Editing a minibinder against an acyl-CoA thioester hydrolase

Our target is an acyl-CoA thioester hydrolase from Actinomycetes.

Here is the target sequence: MDPSPDRCGPATTLAPVKDTSSGSIPTDLDSVELQLRWGDLDTNHHVNNVQFARLFEEARVRTVTRWFATQGRSTGAFHLARQEIEFVAPLYYGPEPVTAKVWISRLGTSSFDFGSELRDGKGNLVGLCETTGVMIDPETGGTRPVPDAVRDLLEAKMADPVPFRRRA

And here is the starting minibinder, 70 residues long: MSIRRLIIEITRTDGDDDTPYPDMIDFNDIKGFDLADIEADPDAPVTEITREAPDPDGNPLTVTVTIIND

The two are predicted to dock like this:
Amino acid sequence: MDPSPDRCGPATTLAPVKDTSSGSIPTDLDSVELQLRWGDLDTNHHVNNVQFARLFEEARVRTVTRWFATQGRSTGAFHLARQEIEFVAPLYYGPEPVTAKVWISRLGTSSFDFGSELRDGKGNLVGLCETTGVMIDPETGGTRPVPDAVRDLLEAKMADPVPFRRRA
Amino acid sequence: MSIRRLIIEITRTDGDDDTPYPDMIDFNDIKGFDLADIEADPDAPVTEITREAPDPDGNPLTVTVTIIND
Repeated sequence: MDPSPDRCGPATTLAPVKDTSSGSIPTDLDSVELQLRWGDLDTNHHVNNVQFARLFEEARVRTVTRWFATQGRSTGAFHLARQEIEFVAPLYYGPEPVTAKVWISRLGTSSFDFGSELRDGKGNLVGLCETTGVMIDPETGGTRPVPDAVRDLLEAKMADPVPFRRRA
Repeated sequence: MSIRRLIIEITRTDGDDDTPYPDMIDFNDIKGFDLADIEADPDAPVTEITREAPDPDGNPLTVTVTIIND
């Protein structure tokens, strides 16, 4: 057995890039499929607000882990400072998985926003989320700038701000 | 209750930058804080609730939850 020599895993499995690399719209957004659990339903047979937040959390964690796994790195320490969720439509229990897309909607000096959307098993938009992370110095616990290597990866995942509905 | 928007904000209770954080904090990791226990006033267009809760390492955090009914 069997290790192949020189099998470094290059990050070249992405689809060919059309000539759109300059915009805020990547060729596709990273997404994950999430399974609904019957126990997550409220008395009206839809997913309650707490479980929306849990679905967004799971999607964010799996997506970020995937982003950095291809480079053998982690983001470094950061904490979440803010999360905003818009409940666009009820999410009903069903056998089909739901789909979450996750991207970077803003990148500042020490902070950044995850943008997220959640669609039901039929493709209908049910939720939008914006989550703010703040880079932390693990030795002091204080805020620090996003390191250059992390910044470069996050920039590659940038897309438009979350399209929250405006209030009347 | 017909919640349109939920906003959760976390700030450090004492403003001390010397306290170490874990590599990642998620809202479900805040001990003693449970989103399922948050109730909005159905007659108010906006409800804001503030609580103190420790992070996973025991450091104090202020958690503010804003619920917007539309």

Nothing here is measured in an experiment; the structures and binding effects are all computational predictions.

1. We begin with R5M+P22A+L35H, and the binder bearing these edits is predicted to stick to the target worse than the starting design. Originally, R5 on the binder's first strand forms salt bridges with target E84 and E86, lies against target F164 and hydrogen-bonds to the backbone of target R165. In the binder's loops, L35 touches target V50, while P22 has no lasting partner. The variant cannot be placed reliably, so I can only infer that neutral methionine is a poor substitute beside those acids.

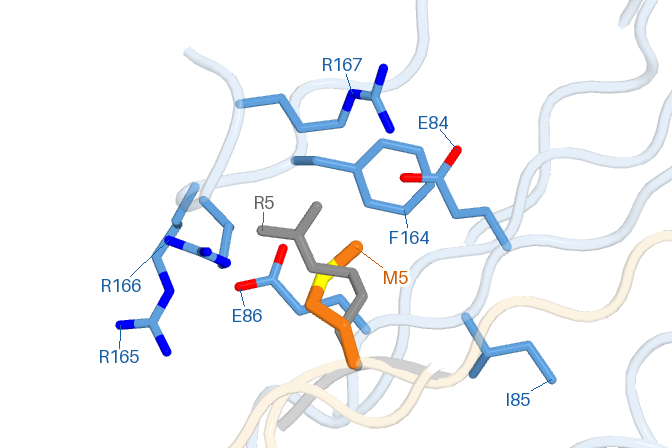
The R5M edit near target E84, E86, F164 and R165, with the old side chain gray, the new one orange and target residues blue. Here and below, any dashes link polar atoms that lie close in one sampled model; the text follows the consensus of the predictions, so the two can differ.

2. I8T is predicted to be binding-neutral, so we keep the starting design. This binder strand position makes a backbone hydrogen bond with target Q83 before and after the edit. Threonine is beta-branched like isoleucine and sits comfortably in strands, which probably explains the tolerance.

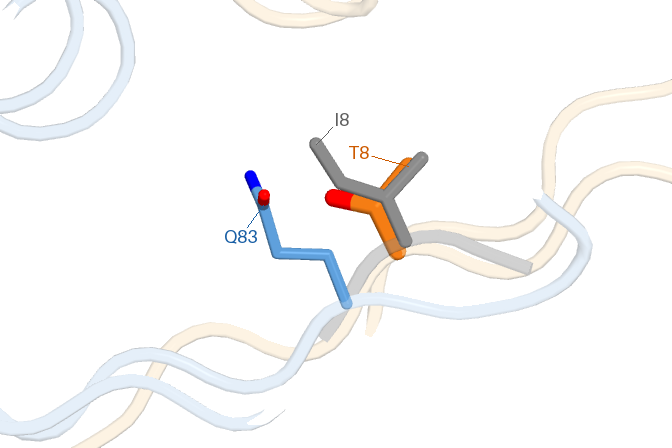
The I8T edit beside target Q83.

3. I'd call D18H+T19Y+D70Q neutral for predicted binding, and we leave it behind. Previously unengaged binder loop positions find partners: H18 rests on target G141 and G142, and Y19 on target I136. But binder Q70 gives up the aspartate's salt bridge to target R165, and binder Y21 and M24 come away from target H79 and F78, respectively. The gains and losses may simply cancel.

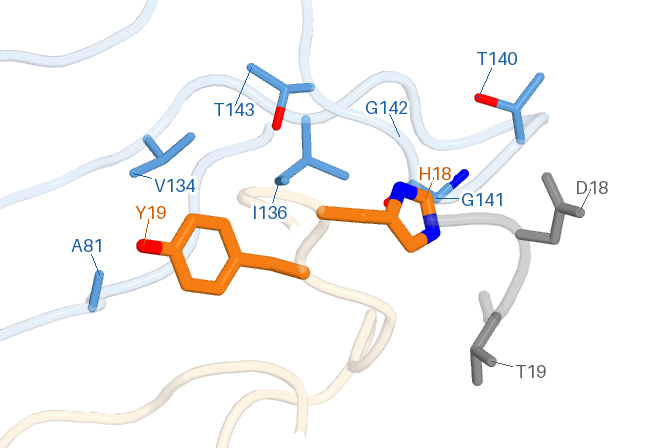
T19Y and D18H near target I136, G141 and G142, with the old binder laid onto the new pose.

4. Next is L6I+I25S+D26N, and the computed verdict is an improved binder. Binder position 6 keeps its backbone bond to target I85 and its packing against F87, and now also reaches target N49. Binder S25 settles against target F78, where isoleucine only grazed target H79 and L80. Binder N26 loses a salt bridge with target R60, but no longer holds a negative charge beside target E57. Nearby, binder D23 meets target A77, and binder M24 trades packing on target F78 for a backbone bond with target L80. Relief of repulsion plausibly helps, though no edit is isolated. This becomes the best design so far.

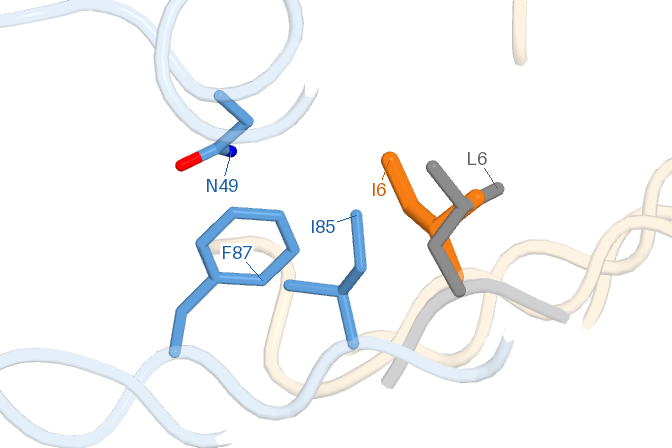
The L6I edit among target N49, I85 and F87.

5. M24V+F27P+N28S compromises predicted affinity relative to the best design so far. Binder F27 had nestled against target L80 and Q83 and made a backbone hydrogen bond to target E57; proline, with no aromatic ring or backbone NH, does neither. Binder S28 loses a faint touch on E57 too. Binder V24 keeps the backbone bond to target L80, drops the one to F78, and moves its packing from H79 to target L80, A81 and R82. The whole pose shifts, and I suspect the loop copes poorly with these edits in combination.

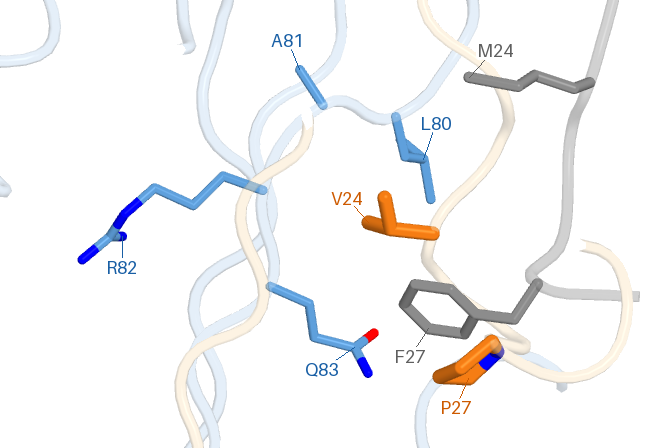
M24V and F27P along target L80 to Q83, with the old binder laid onto the new pose.

6. With T11S+M24V+N28S in place, the target is predicted to be engaged about as well as by the best design so far, which we retain. Binder position 11 stays out of contact. Binder V24 holds only its backbone bond to target L80, while binder S28 hydrogen-bonds to target E57, which asparagine merely brushed. Because M24V and N28S are tolerated here, the previous loss seems to involve F27P, at least in that setting.

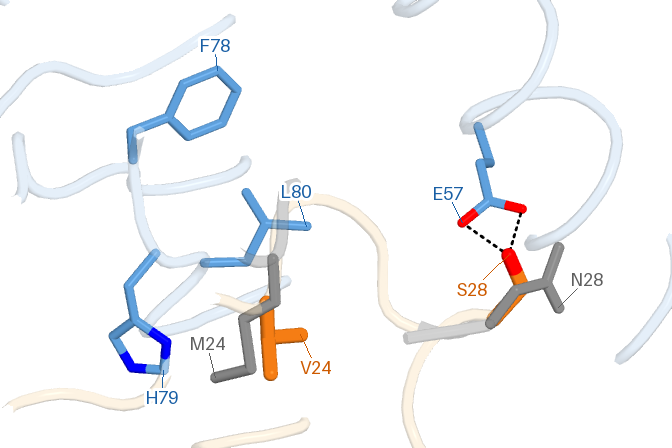
M24V and N28S with target E57, F78, H79 and L80.

7. The binder bearing I3Y+D23I+L35D is expected to stick far worse than the best design so far. Binder I3 had leaned on target F87, and binder L35 on target V50; neither replacement keeps that contact. Binder position 23 leaves target A77 for a backbone hydrogen bond to target H79, and binder Y21 loses its backbone bond to target G141. Lost hydrophobic packing is a reasonable explanation, since aspartate makes a poor partner for valine, but we cannot apportion the blame.

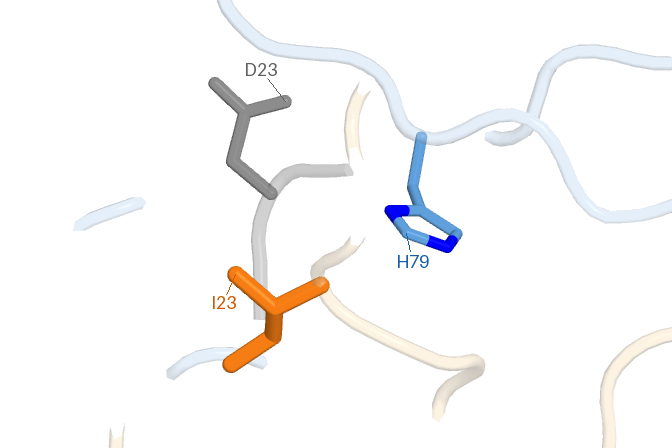
D23I beside target H79, with the old binder laid onto the new pose.

8. Y21T+F27P+P54S is a gain for predicted binding. Binder T21 preserves tyrosine's contacts with target I136 and G141, and adds hydrogen bonds to target T143 and, through its backbone, H79. Binder D23 now lies against target H79 and bonds to the backbone of target L80, where binder M24 gains packing. Binder P27 again sheds phenylalanine's contacts, and position 54 on the second strand stays clear of the target. Perhaps the smaller threonine lets the loop seat more closely, though it is not tested alone. All three edits go forward in the best design so far.

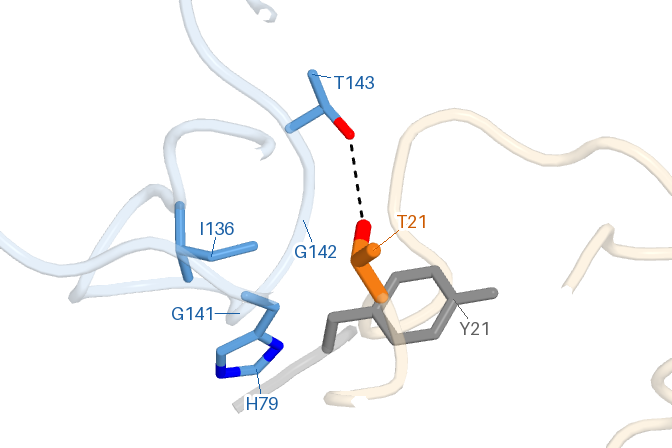
The Y21T edit with target H79, I136, G141 and T143.

9. I'd call I68T neutral for modelled binding, and it is not kept. On the binder's third strand, isoleucine rests against target R167, whereas threonine finds no stable contact. That bit of packing apparently contributes little.

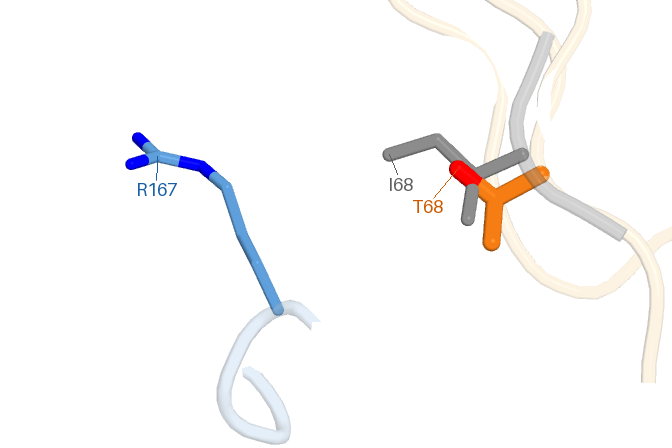
The I68T edit near target R167.

10. For R5Y+M24F+D70I, the computed verdict is a severely impaired binder. In the best design so far, binder R5 pairs with target E84 and E86, binder D70 pairs with target R165, and binder M24 fits against target L80, R82 and Q83. The variant has no trustworthy pose to inspect. Neither tyrosine nor isoleucine can supply those salt bridges, and since design 3 tolerated losing D70, I suspect position 5 more, with the rigid ring at 24 another candidate.

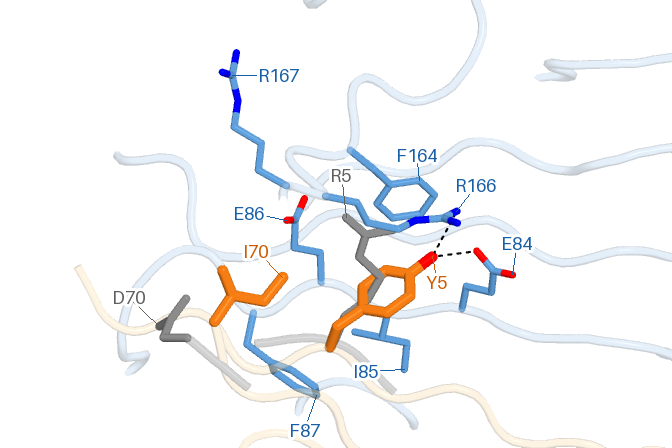
R5Y and D70I near target E84, E86, F164 and R167.

11. The I7Y edit leaves predicted affinity about where it was, so the best design so far stands. Binder I7 touches target E84, and tyrosine extends that contact to target R82. There seems to be room for a ring on this strand, but little reward for it.

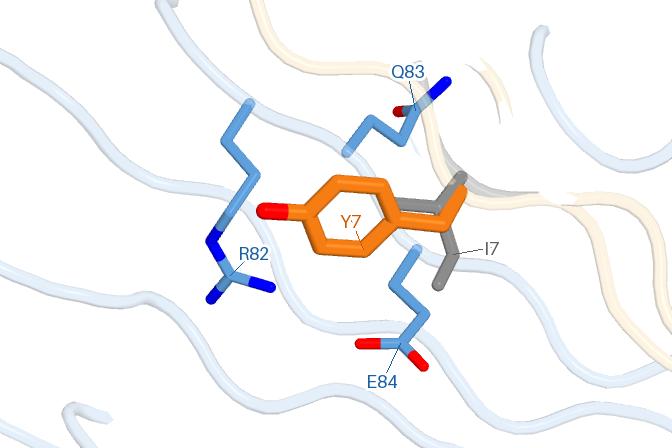
The I7Y edit alongside target R82, Q83 and E84.

12. With R5E+E9P+D18E in place, predicted engagement is far worse than for the best design so far. No dependable pose emerges, so we reason from the old contacts. Binder E5 would face target E84 and E86 with a like charge, turning attraction into repulsion. Binder E9 had lain against target R82, and proline could distort the strand there. Binder D18 only skimmed target T140, making it a less likely cause.

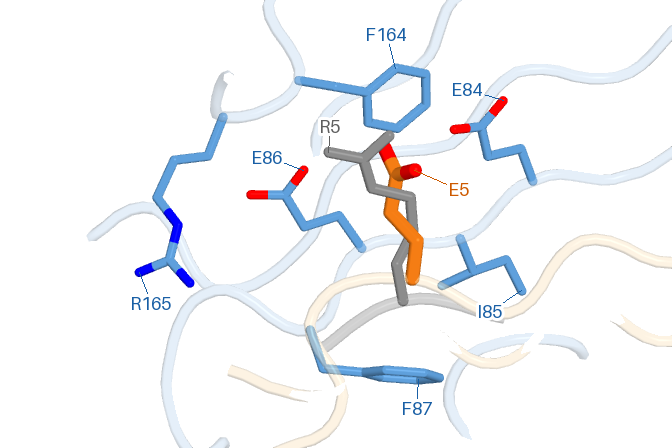
R5E near target E84, E86 and F164, with the variant laid onto the earlier design's pose.

13. The binder bearing D23H is predicted to hold the target less well than the best design so far. Histidine still touches target H79, but loses aspartate's hydrogen bond to the backbone of target L80. The pose shifts: binder T21 loses its bond to H79 and binder M24 its packing on L80, and new contacts with target E57 and V50 apparently do not compensate. This single edit suggests that the small hydrogen-bond acceptor helps position the loop.

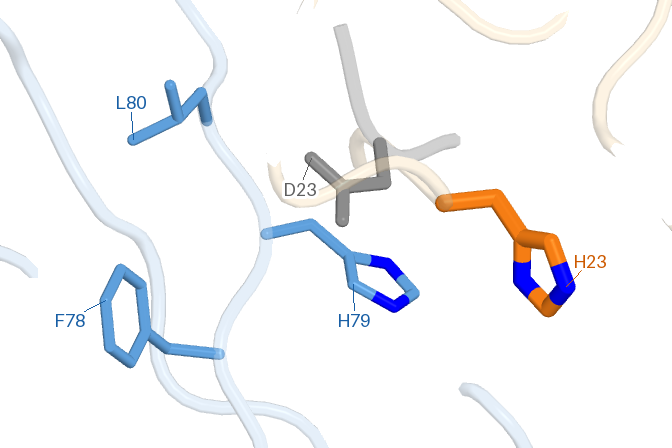
The D23H edit beside target F78, H79 and L80.

14. N28S is a predicted gain for binding, and it joins the best design so far. Neither asparagine nor serine at this binder loop position has a persistent target contact, so direct contacts do not explain the result. Elsewhere, binder P20 gains packing against target I136 and G142, which may reflect a subtle change in loop shape.

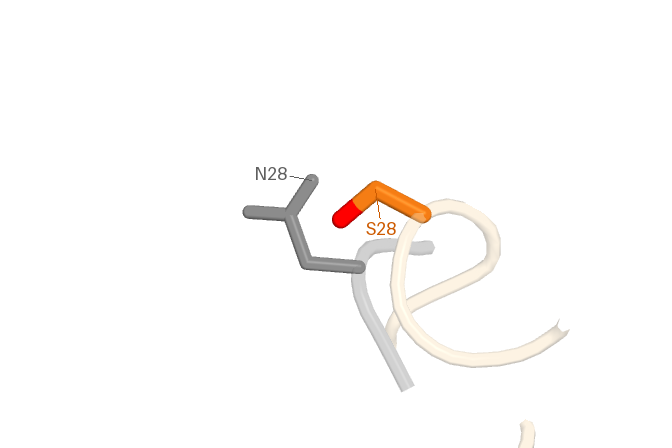
The N28S edit, with no target residue close enough to be drawn.

15. I'd call E9R+P20A+T21R a heavy loser for predicted binding. Binder position 9 moves from target R82 to E84, perhaps because the arginines repel. Binder A20 only grazes target G141, where proline had covered I136, G141 and G142, and binder R21 loses threonine's backbone hydrogen bond to target H79. The pose shifts, and binder D23 loses its bond to target L80. Strand and loop are both disturbed, so no one edit takes the blame.

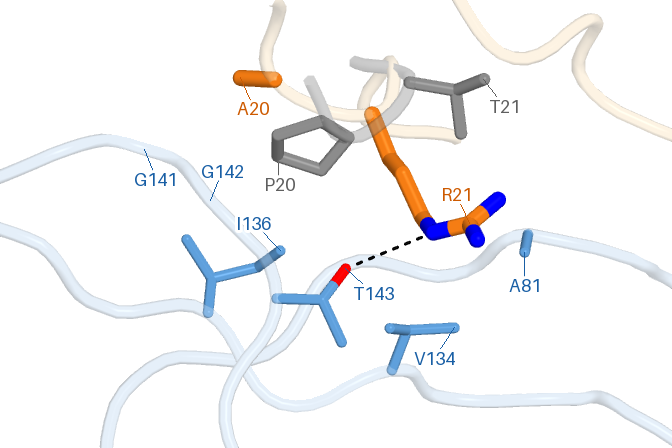
P20A and T21R near target I136, G141, G142 and T143.

16. For R4K+E9D+D23K, the computed verdict is an impaired binder relative to the best design so far. Binder K4 keeps the salt bridge to target E86 and the backbone bond to F87, without arginine's close approach to target R165. Binder D9 replaces packing on target R82 with a salt bridge. But binder K23 abandons target H79 and L80 for I136, the pose shifts, and binder P20 comes off target I136 and G141. Given design 13, losing D23 is my leading suspect.

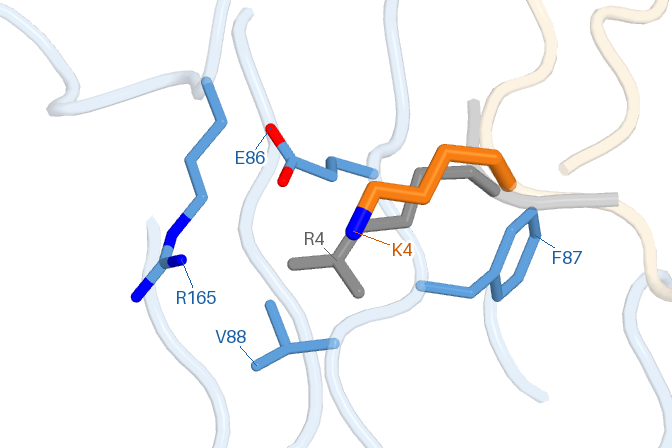
The R4K edit among target E86, F87, V88 and R165.

The overall best is design 14, which carries L6I+Y21T+I25S+D26N+F27P+N28S+P54S. It is predicted to bind far better than the start, with a confidently modelled interface.

Here is its sequence: MSIRRIIIEITRTDGDDDTPTPDMSNPSDIKGFDLADIEADPDAPVTEITREASDPDGNPLTVTVTIIND

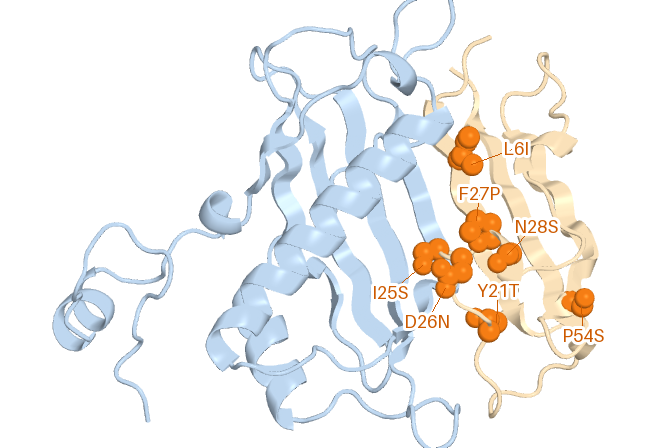
The whole final complex, with the target pale blue, the binder pale orange and side chains that differ from the start as orange spheres.

So what does this target want? The predictions favor a binder strand paired with the target's own, with binder positions 4, 6, 8 and 10 bonding backbone to backbone with target F87, I85, Q83 and A81. They favor aliphatic side chains at binder 3 and 6 against target F87, a positive charge at binder 4 for target E86, and arginine at binder 5 for target E84 and E86. Every design that replaces that arginine loses a reliable pose, although each has other edits too.

They also favor a closely seated binder loop: proline at 20 against target I136, G141 and G142, compact threonine at 21 by target H79, aspartate at 23 bonding to the backbone of target L80, and flexible, hydrophobic methionine at 24 along target L80 to Q83. Serine at binder 28 seems to help indirectly, while binder 7, 8 and 68 tolerate the replacements tried.

Finally, the predictions argue against replacing binder R5 or D23. More tentatively, since the edits come in groups, they discourage proline or arginine at binder 9, arginine at 21, an acid at 26 beside target E57, and giving up the packing at binder 3 and 20.